Edits to a minibinder for a plant peptidylprolyl isomerase

The target is a peptidylprolyl isomerase from green plants, possibly a single domain of it.

Target sequence: MIGLLFGVSSAVTGAFEAEGAGLPPEEKPRLCDNSCEKELLKVPMVTTESGLQYKDIKVGQGPSPPVGFQVAANYVAMVPSGQIFDSSLEKGQVYIFRVGSGQVIKGLDEGILSMKVGGKRRLYIPGSLAFPKGLNSAPGRPRVAPSSPVVFDVSLEYVPGLDIEEE

Starting binder sequence: QTLEEIFEELFEEFLEDFFENADDLSEEAQLRAFFRLNDLIWEMFALYDGGDPDDTYEVNEILARLLRRFKREFRRRRRRR

Here is the predicted structure of the unmutated complex.
């Protein structure tokens, strides 16, 4: 029973620590829920010169992060079938990286440069801008074949040192 | 000697230094620490045997784990008030 008192410790705070964390993978929070999916049908696709495609779910405010700035972002990464292979929401930890520095896949590096803080975007990343060596499967994670396309939902949460209006 | 062992050692030093010198345990302080730790790990990766730039997924996996551990420690220290 007790080992019992797991429910007790998980219910303690008003600032509920488990927004997304601790949920089963199938029910964990998504950046794009069913309502968002319906709205995305109406959003025009943007295709950049690199072949990266995206749809803005929400446009943020202020300037976009300059190349080399650190950002904090949430993401949900999926294979084209919609199966999640990586998620900051599942990990309970935002993704922190320097934009344009090769610390993330090329499609994400490019896709975040035109976002604004508070923005949310679905990136349709062609295989050439994704994982050239692929990703091996792991418990709870499907394999991502070398250079296969992927989809990233990304929410740009914070850019330190950028003079912007935040919520 | 492994990449993970190197990062764990750096993390332990960072953790000790941060909490020894912390003025406050605000969410802003936590975010600043996250950004600082992230930079330190990537700087160390750049020095690690010329680190393969195509292995950035592994670096980010380790970082996610270390940031989660830092978040747990931060929460624990805040509750001790």
């Amino acid at each position: 029973m007790i080992g019992l008192l797991f429910g007790v410790s998980s219910a303690v705070t008003g600032a509920f620590e488990a927004e997304g964390a601790g949920l089963p993978p199938e029910e964990k929070p998504r950046l794009c829920d069913n309502s968002c999916e319906k709205e995305l049908l109406k959003v025009p696709m943007v295709t950049t010169e690199s072949g990266l495609q995206y749809k803005d779910i929400k446009v943020g405010q202020g300037p976009s992060p300059p190349v080399g700035f650190q950002v904090a972002a949430n993401y949900v990464a999926m294979v084209p079938s919609g199966q999640i292979f990586d998620s900051s929401l599942e990990k309970g930890q935002v993704y922190i990286f320097r934009v344009g520095s090769g610390q993330v896949i090329k499609g994400l590096d490019e896709g975040i440069l035109s976002m604004k803080v508070g923005g949310k975007r679905r990136l349709y990343i062609p295989g050439s801008l994704a994982f050239p060596k692929g990703l091996n499967s792991a418990p709870g994670r499907p394999r991502v074949a070398p250079s296969s396309p992927v989809v990233f939902d990304v929410s740009l949460e914070y850019v330190p040192g950028l003079d912007i209006e935040e919520e | 000697q492994t990449l993970e062992e190197i990062f764990e050692e750096l993390f332990e030093e960072f953790l000790e230094d941060f909490f020894e010198n912390a003025d406050d345990l605000s969410e802003e302080a936590q975010l600043r620490a996250f950004f600082r730790l992230n930079d330190l790990i990537w700087e160390m990766f750049a020095l690690y045997d010329g680190g393969d730039p195509d292995d950035t997924y592994e670096v980010n996996e380790i970082l996610a784990r270390l940031l989660r551990r830092f978040k747990r420690e931060f929460r624990r220290r805040r509750r001790r008030r």

All structures and binding outcomes here come from computation, and none is a measurement.

1. Q: What do F35H and D52Q do to the starting binder? A: Predicted affinity falls sharply. Binder F35, in helix 2, lies against target Q70, A72, I96, Y158 and P160. Histidine adds a hydrogen bond to Q70 but loses touch with A72 and Y158, so a smaller, more polar ring may suit this largely nonpolar patch less well. In a binder loop, D52Q gives up a salt bridge to target K133. Either loss could matter, and the starting design remains the running best.

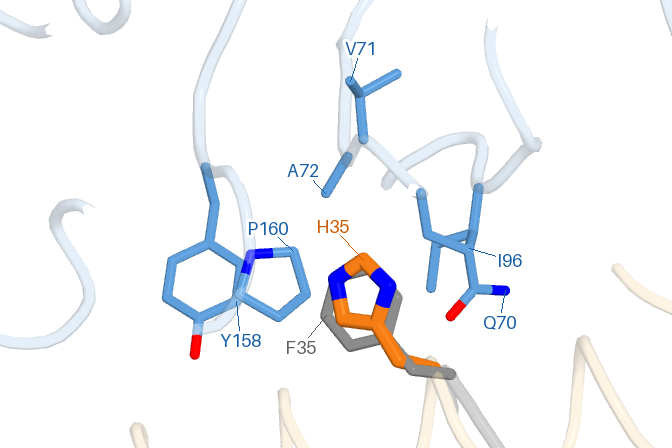
F35H beside target Q70, A72, I96, Y158 and P160, with the old side chain in gray, the new one in orange and target residues in blue. Here and below, any dashes link polar atoms that lie close in one sampled model; the text counts only contacts that most of the models share.

2. Q: How does the binder respond to E28R in helix 2? A: The charge reversal is predicted to be harmless, though no help. Binder E28 has no stable partner on the target, and arginine only grazes target Y158. Elsewhere, binder D54 gains a salt bridge to target K133, with no evident benefit. Position 28 seems too peripheral to matter much, and the edit is not kept.

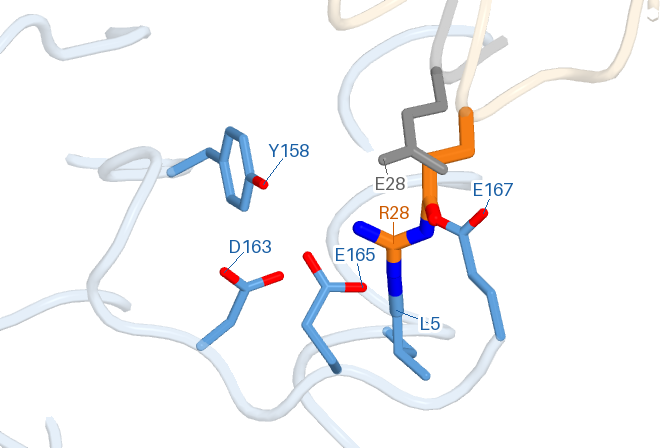
E28R with target Y158, D163, E165 and E167.

3. Q: What comes of T56A in helix 3? A: This mutant scores below the running best. Binder T56 rests against target Q103, whereas alanine only brushes G102 and Q103. The shorter side chain probably leaves this stretch of target loop less well covered, and threonine stays.

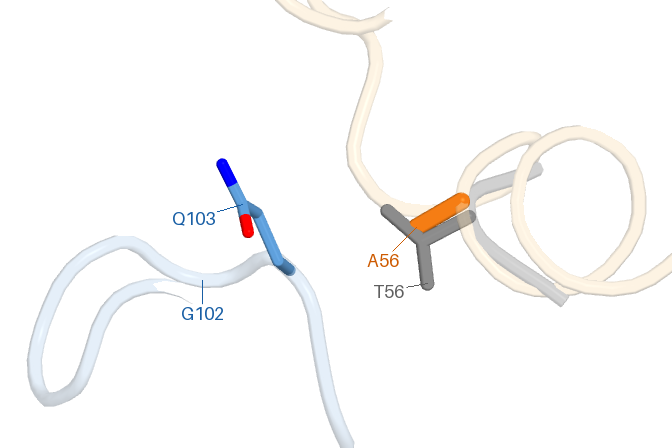
T56A next to target G102 and Q103.

4. Q: How do N38R and R68E fare together? A: The mutant is a far poorer predicted binder, with no reliable placement on the target. In the running best, binder N38 in helix 2 touches target I96 and hydrogen-bonds to its backbone, while binder R68 in helix 3 leans on target Q93. Arginine may be too long for the spot beside the I96 strand, but the charge reversal at 68 could also be responsible. Both edits are dropped.

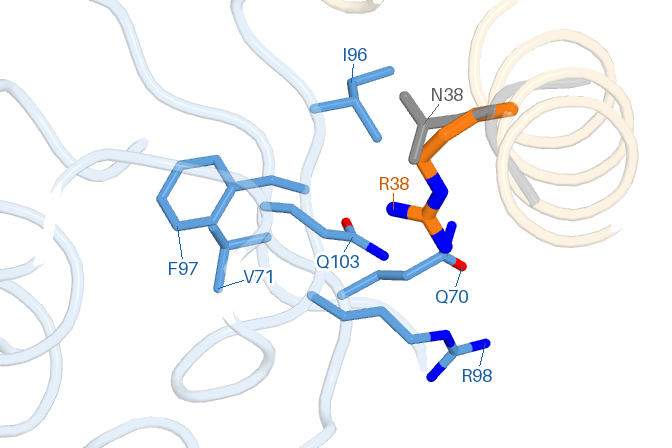
N38R, overlaid on the earlier design's pose, near target Q70, I96, F97 and R98.

5. Q: What happens with L31M and E61Q? A: Predicted affinity rises. In helix 2, binder M31 sits against target Y158 as leucine did. In helix 3, binder E61 had a salt bridge to target K91 but lay close to the like charge of target D86. Neutral glutamine hydrogen-bonds to both, and binder D54 also forms its salt bridge to target K133. Relief of the repulsion is a plausible explanation, although neither edit is tested alone. This mutant becomes the running best.

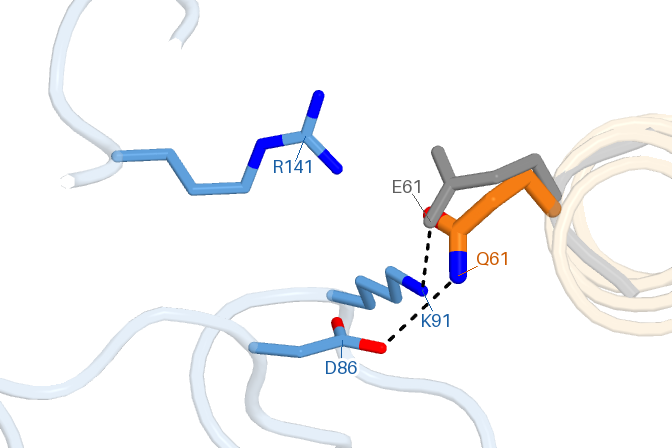
E61Q among target D86, K91 and R141.

6. Q: What is the effect of E27D with F35L, both in helix 2? A: The pair is predicted to be very harmful, and no dependable binding pose emerges. Binder E27 has no lasting target contact, whereas binder F35 covers target Q70, I96, Y158 and P160. That casts suspicion on F35L, since leucine is hydrophobic but lacks the broad, flat ring. An effect of E27D cannot be excluded, and neither edit is carried forward.

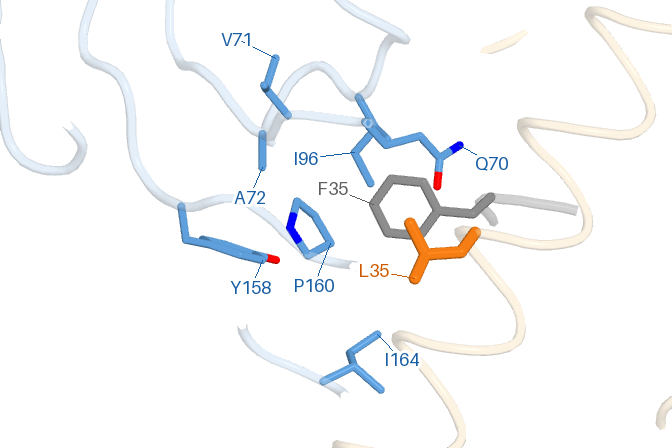
F35L with target Q70, A72, I96, Y158 and P160.

7. Q: How does A64Q in helix 3 compare with the running best? A: It scores above it. Binder A64 hardly reaches target K91 and Q93. Glutamine hydrogen-bonds to target Y75, K91 and the Q93 backbone, and nestles against Q93 and Y95. Binder R68 also gains a hydrogen bond to the target K91 backbone. These additions apparently outweigh the loss of binder Y57's packing against target D86 and binder N60's hydrogen bond to target Y95. A longer side chain that both donates and accepts hydrogen bonds seems to suit this polar space, and A64Q joins the running best.

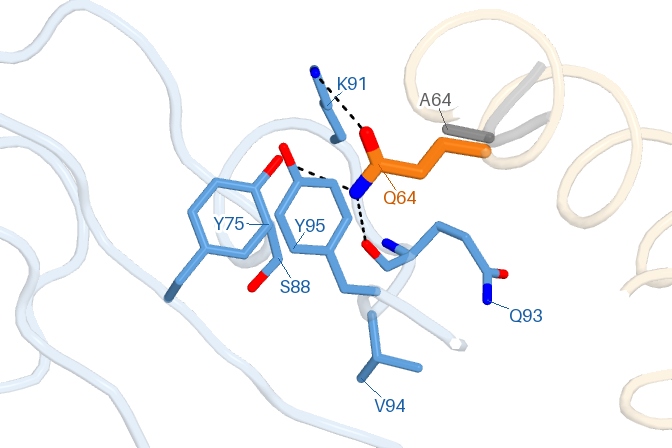
A64Q surrounded by target Y75, K91, Q93 and Y95.

8. Q: What does E28A in helix 2 do? A: Predicted affinity stays about level. Neither glutamate nor alanine at binder position 28 holds a contact with the target. Together with the arginine mutant, this suggests that size and charge matter little here. The running best keeps E28.

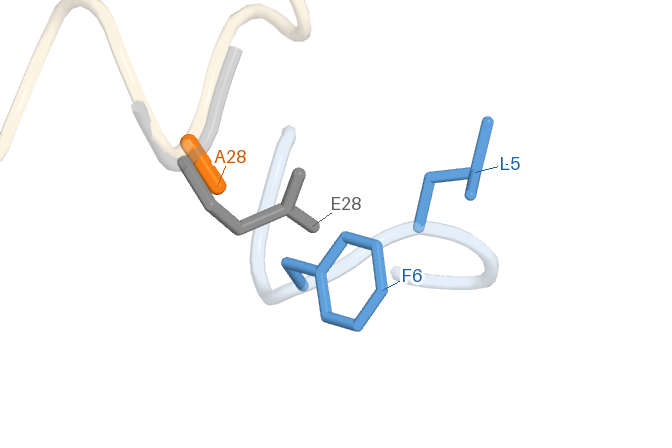
E28A near target L5 and F6, with the old binder overlaid on the new pose.

9. Q: What follows from N60A and R68Q, both in helix 3? A: The mutant is a poorer predicted binder. Binder A60 still touches target Y95 but cannot make asparagine's hydrogen bond to the target Q103 backbone. Binder Q68 retains the bond to the target K91 backbone and the contact with Q93, but no longer packs against K91. Binder Q64 also loses contact with target Y95. These losses may add up, though their shares are unknown, and the running best is unchanged.

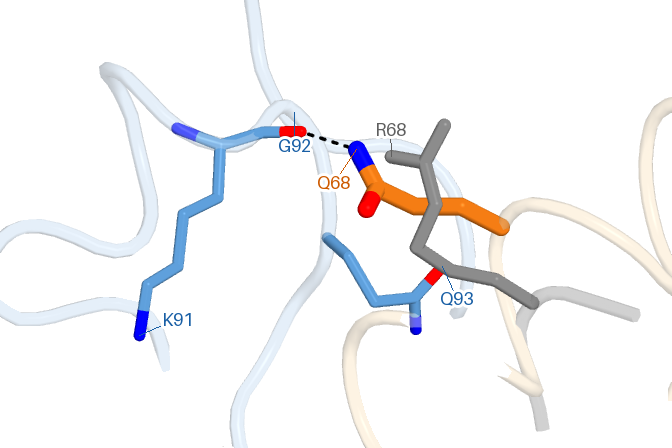
R68Q beside target K91, G92 and Q93.

10. Q: How does the design take F35Q with N60L? A: It scores far below the running best and finds no trustworthy pose. F35Q replaces the aromatic ring in binder helix 2 with a polar amide, probably a poor match for target I96, Y158 and P160. N60L makes the opposite kind of swap in helix 3, removing the amide that bonds to the target Q103 backbone. Either could undo the interface, and both are discarded.

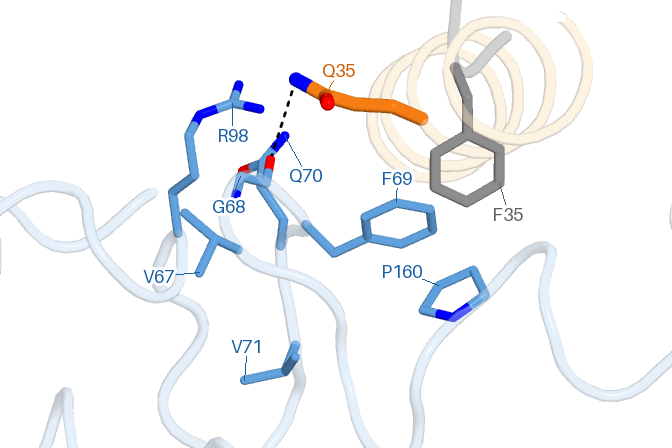
F35Q with target Q70, V71, R98 and P160.

11. Q: What about D39E together with Q61I? A: Predicted affinity falls. In helix 2, binder E39 preserves aspartate's salt bridge to target R98 but loses its hydrogen bond to target Q70, perhaps because of the extra length. In helix 3, binder I61 only skims target K91 and R141, whereas glutamine hydrogen-bonded to D86 and K91. Both edits cost polar contacts, so either may contribute. The running best retains D39 and Q61.

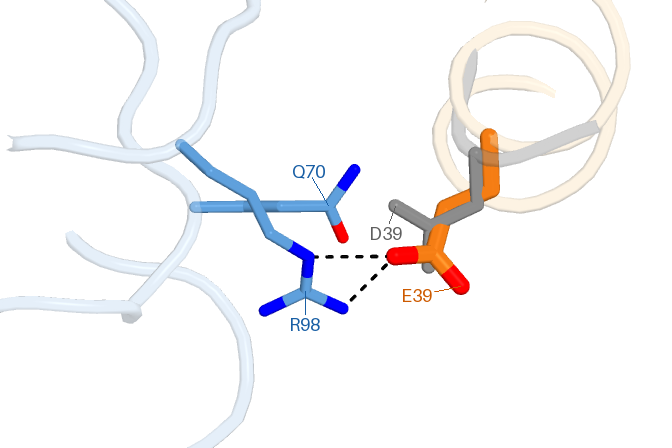
D39E alongside target Q70 and R98.

12. Q: What results from F34K and N38S, both in helix 2? A: The combination is predicted to be helpful. Binder position 34 trades packing against target I96 for a hydrogen bond to target Q93. Binder S38 keeps asparagine's contact with I96 and the bond to its backbone, using a smaller side chain. Binder F35 now also reaches target V71, while binder R68 and K71 lose hydrogen bonds to the target's K91 backbone and Q93, respectively. Helix 2 may settle more snugly, but these mixed changes do not single out either edit. Both enter the running best.

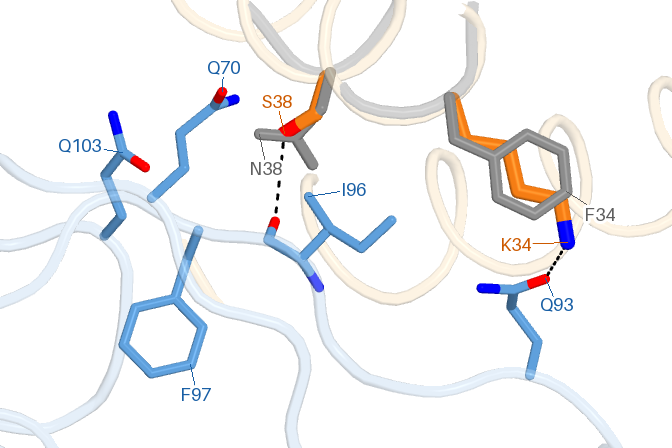
N38S and F34K with target Q70, Q93, I96, F97 and Q103.

13. Q: What does the binder make of L40E in helix 2? A: The edit is predicted to be harmless, with no gain. Neither binder L40 nor the glutamate engages the target consistently, which probably explains why such a different side chain has so little effect. Leucine is retained.

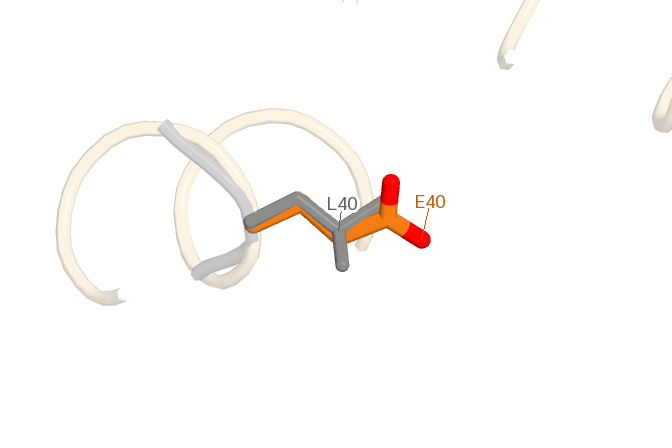
L40E, with no target residue near enough to be drawn.

14. Q: How do D39F and L67Y turn out? A: Predicted affinity falls steeply, and the complex has no well-defined arrangement. D39F removes the binder carboxylate that pairs with target R98 and hydrogen-bonds to target Q70. L67Y puts a larger ring in helix 3 where leucine fits against target Q93 and I96. Lost charge pairing, crowding or both could be the cause. The running best stands.

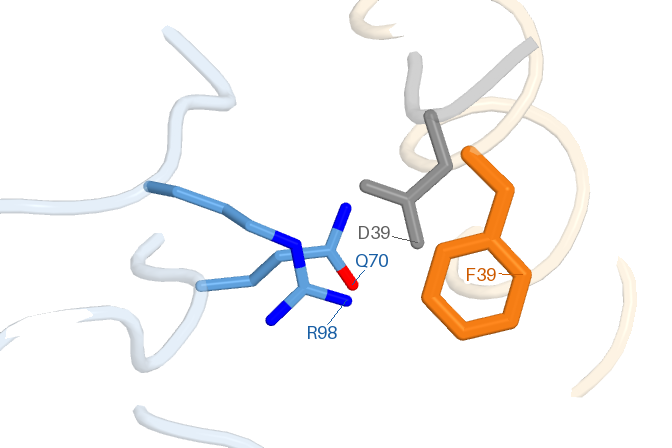
D39F, overlaid on the earlier design's pose, beside target Q70 and R98.

15. Q: What happens when F35A is combined with D39T? A: The mutant is a much poorer predicted binder. Its pose shifts, and neither new residue keeps a stable target contact. Binder F35 had spread over target Q70, V71, I96, Y158 and P160, while binder D39 held target Q70 and R98. Removing ring and charge together probably leaves helix 2 without its main anchorage. Neither edit is kept.

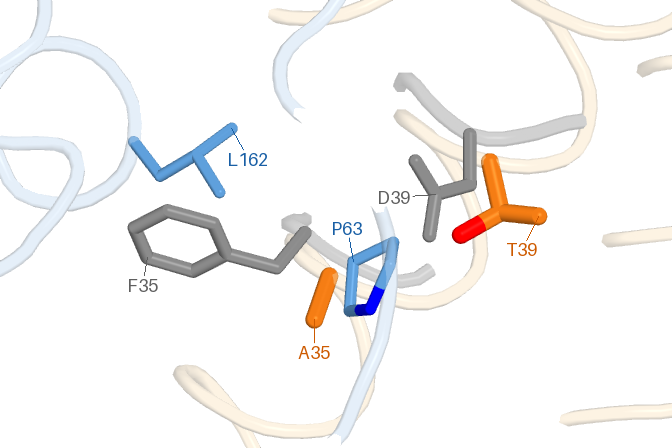
F35A and D39T with target P63 and L162, the old binder overlaid on the new pose.

The overall best is mutant 12, which carries L31M, F34K, N38S, E61Q and A64Q. It is a far better predicted binder than the starting design, and its interface is modelled with confidence.

Final binder sequence: QTLEEIFEELFEEFLEDFFENADDLSEEAQMRAKFRLSDLIWEMFALYDGGDPDDTYEVNQILQRLLRRFKREFRRRRRRR

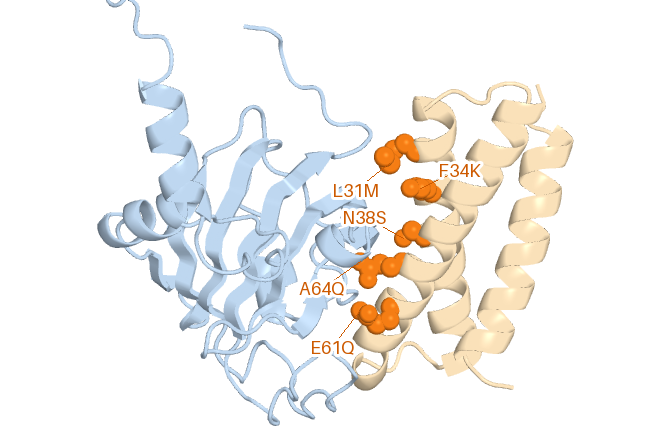
The whole final complex, with the target in pale blue, the binder in pale orange and the side chains that differ from the start as orange spheres.

What does this target want from a binder? Along binder helix 2, the predictions favor phenylalanine at 35, covering the target patch around I96, Y158 and P160, and aspartate at 39, meeting target Q70 and R98. Every mutant altering either scores lower, although each carries a second edit. They also favor a compact hydrogen-bonding residue at 38 for the target I96 backbone, with serine working alongside lysine at 34. Methionine at binder position 31 supplies nonpolar contact with target Y158.

Along binder helix 3, the predictions favor neutral amides: N60 for the target Q103 backbone, Q61 between target D86 and K91, and Q64 for target Y75, K91 and Q93. The clearest evidence from single edits is for glutamine at 64 and threonine at 56, each preferred to alanine. Binder W42, D54, Y57, L67 and R68 complete the modelled interface, while positions 28 and 40 tolerate the edits tried.

The predictions caution against losing the phenyl ring at binder position 35, placing a negative charge beside target D86, and swapping the hydrogen-bonding residues at 39, 60 and 61 for nonpolar ones. Bulkier side chains at 38 and 67 are also suspect, though these too appear only in paired edits.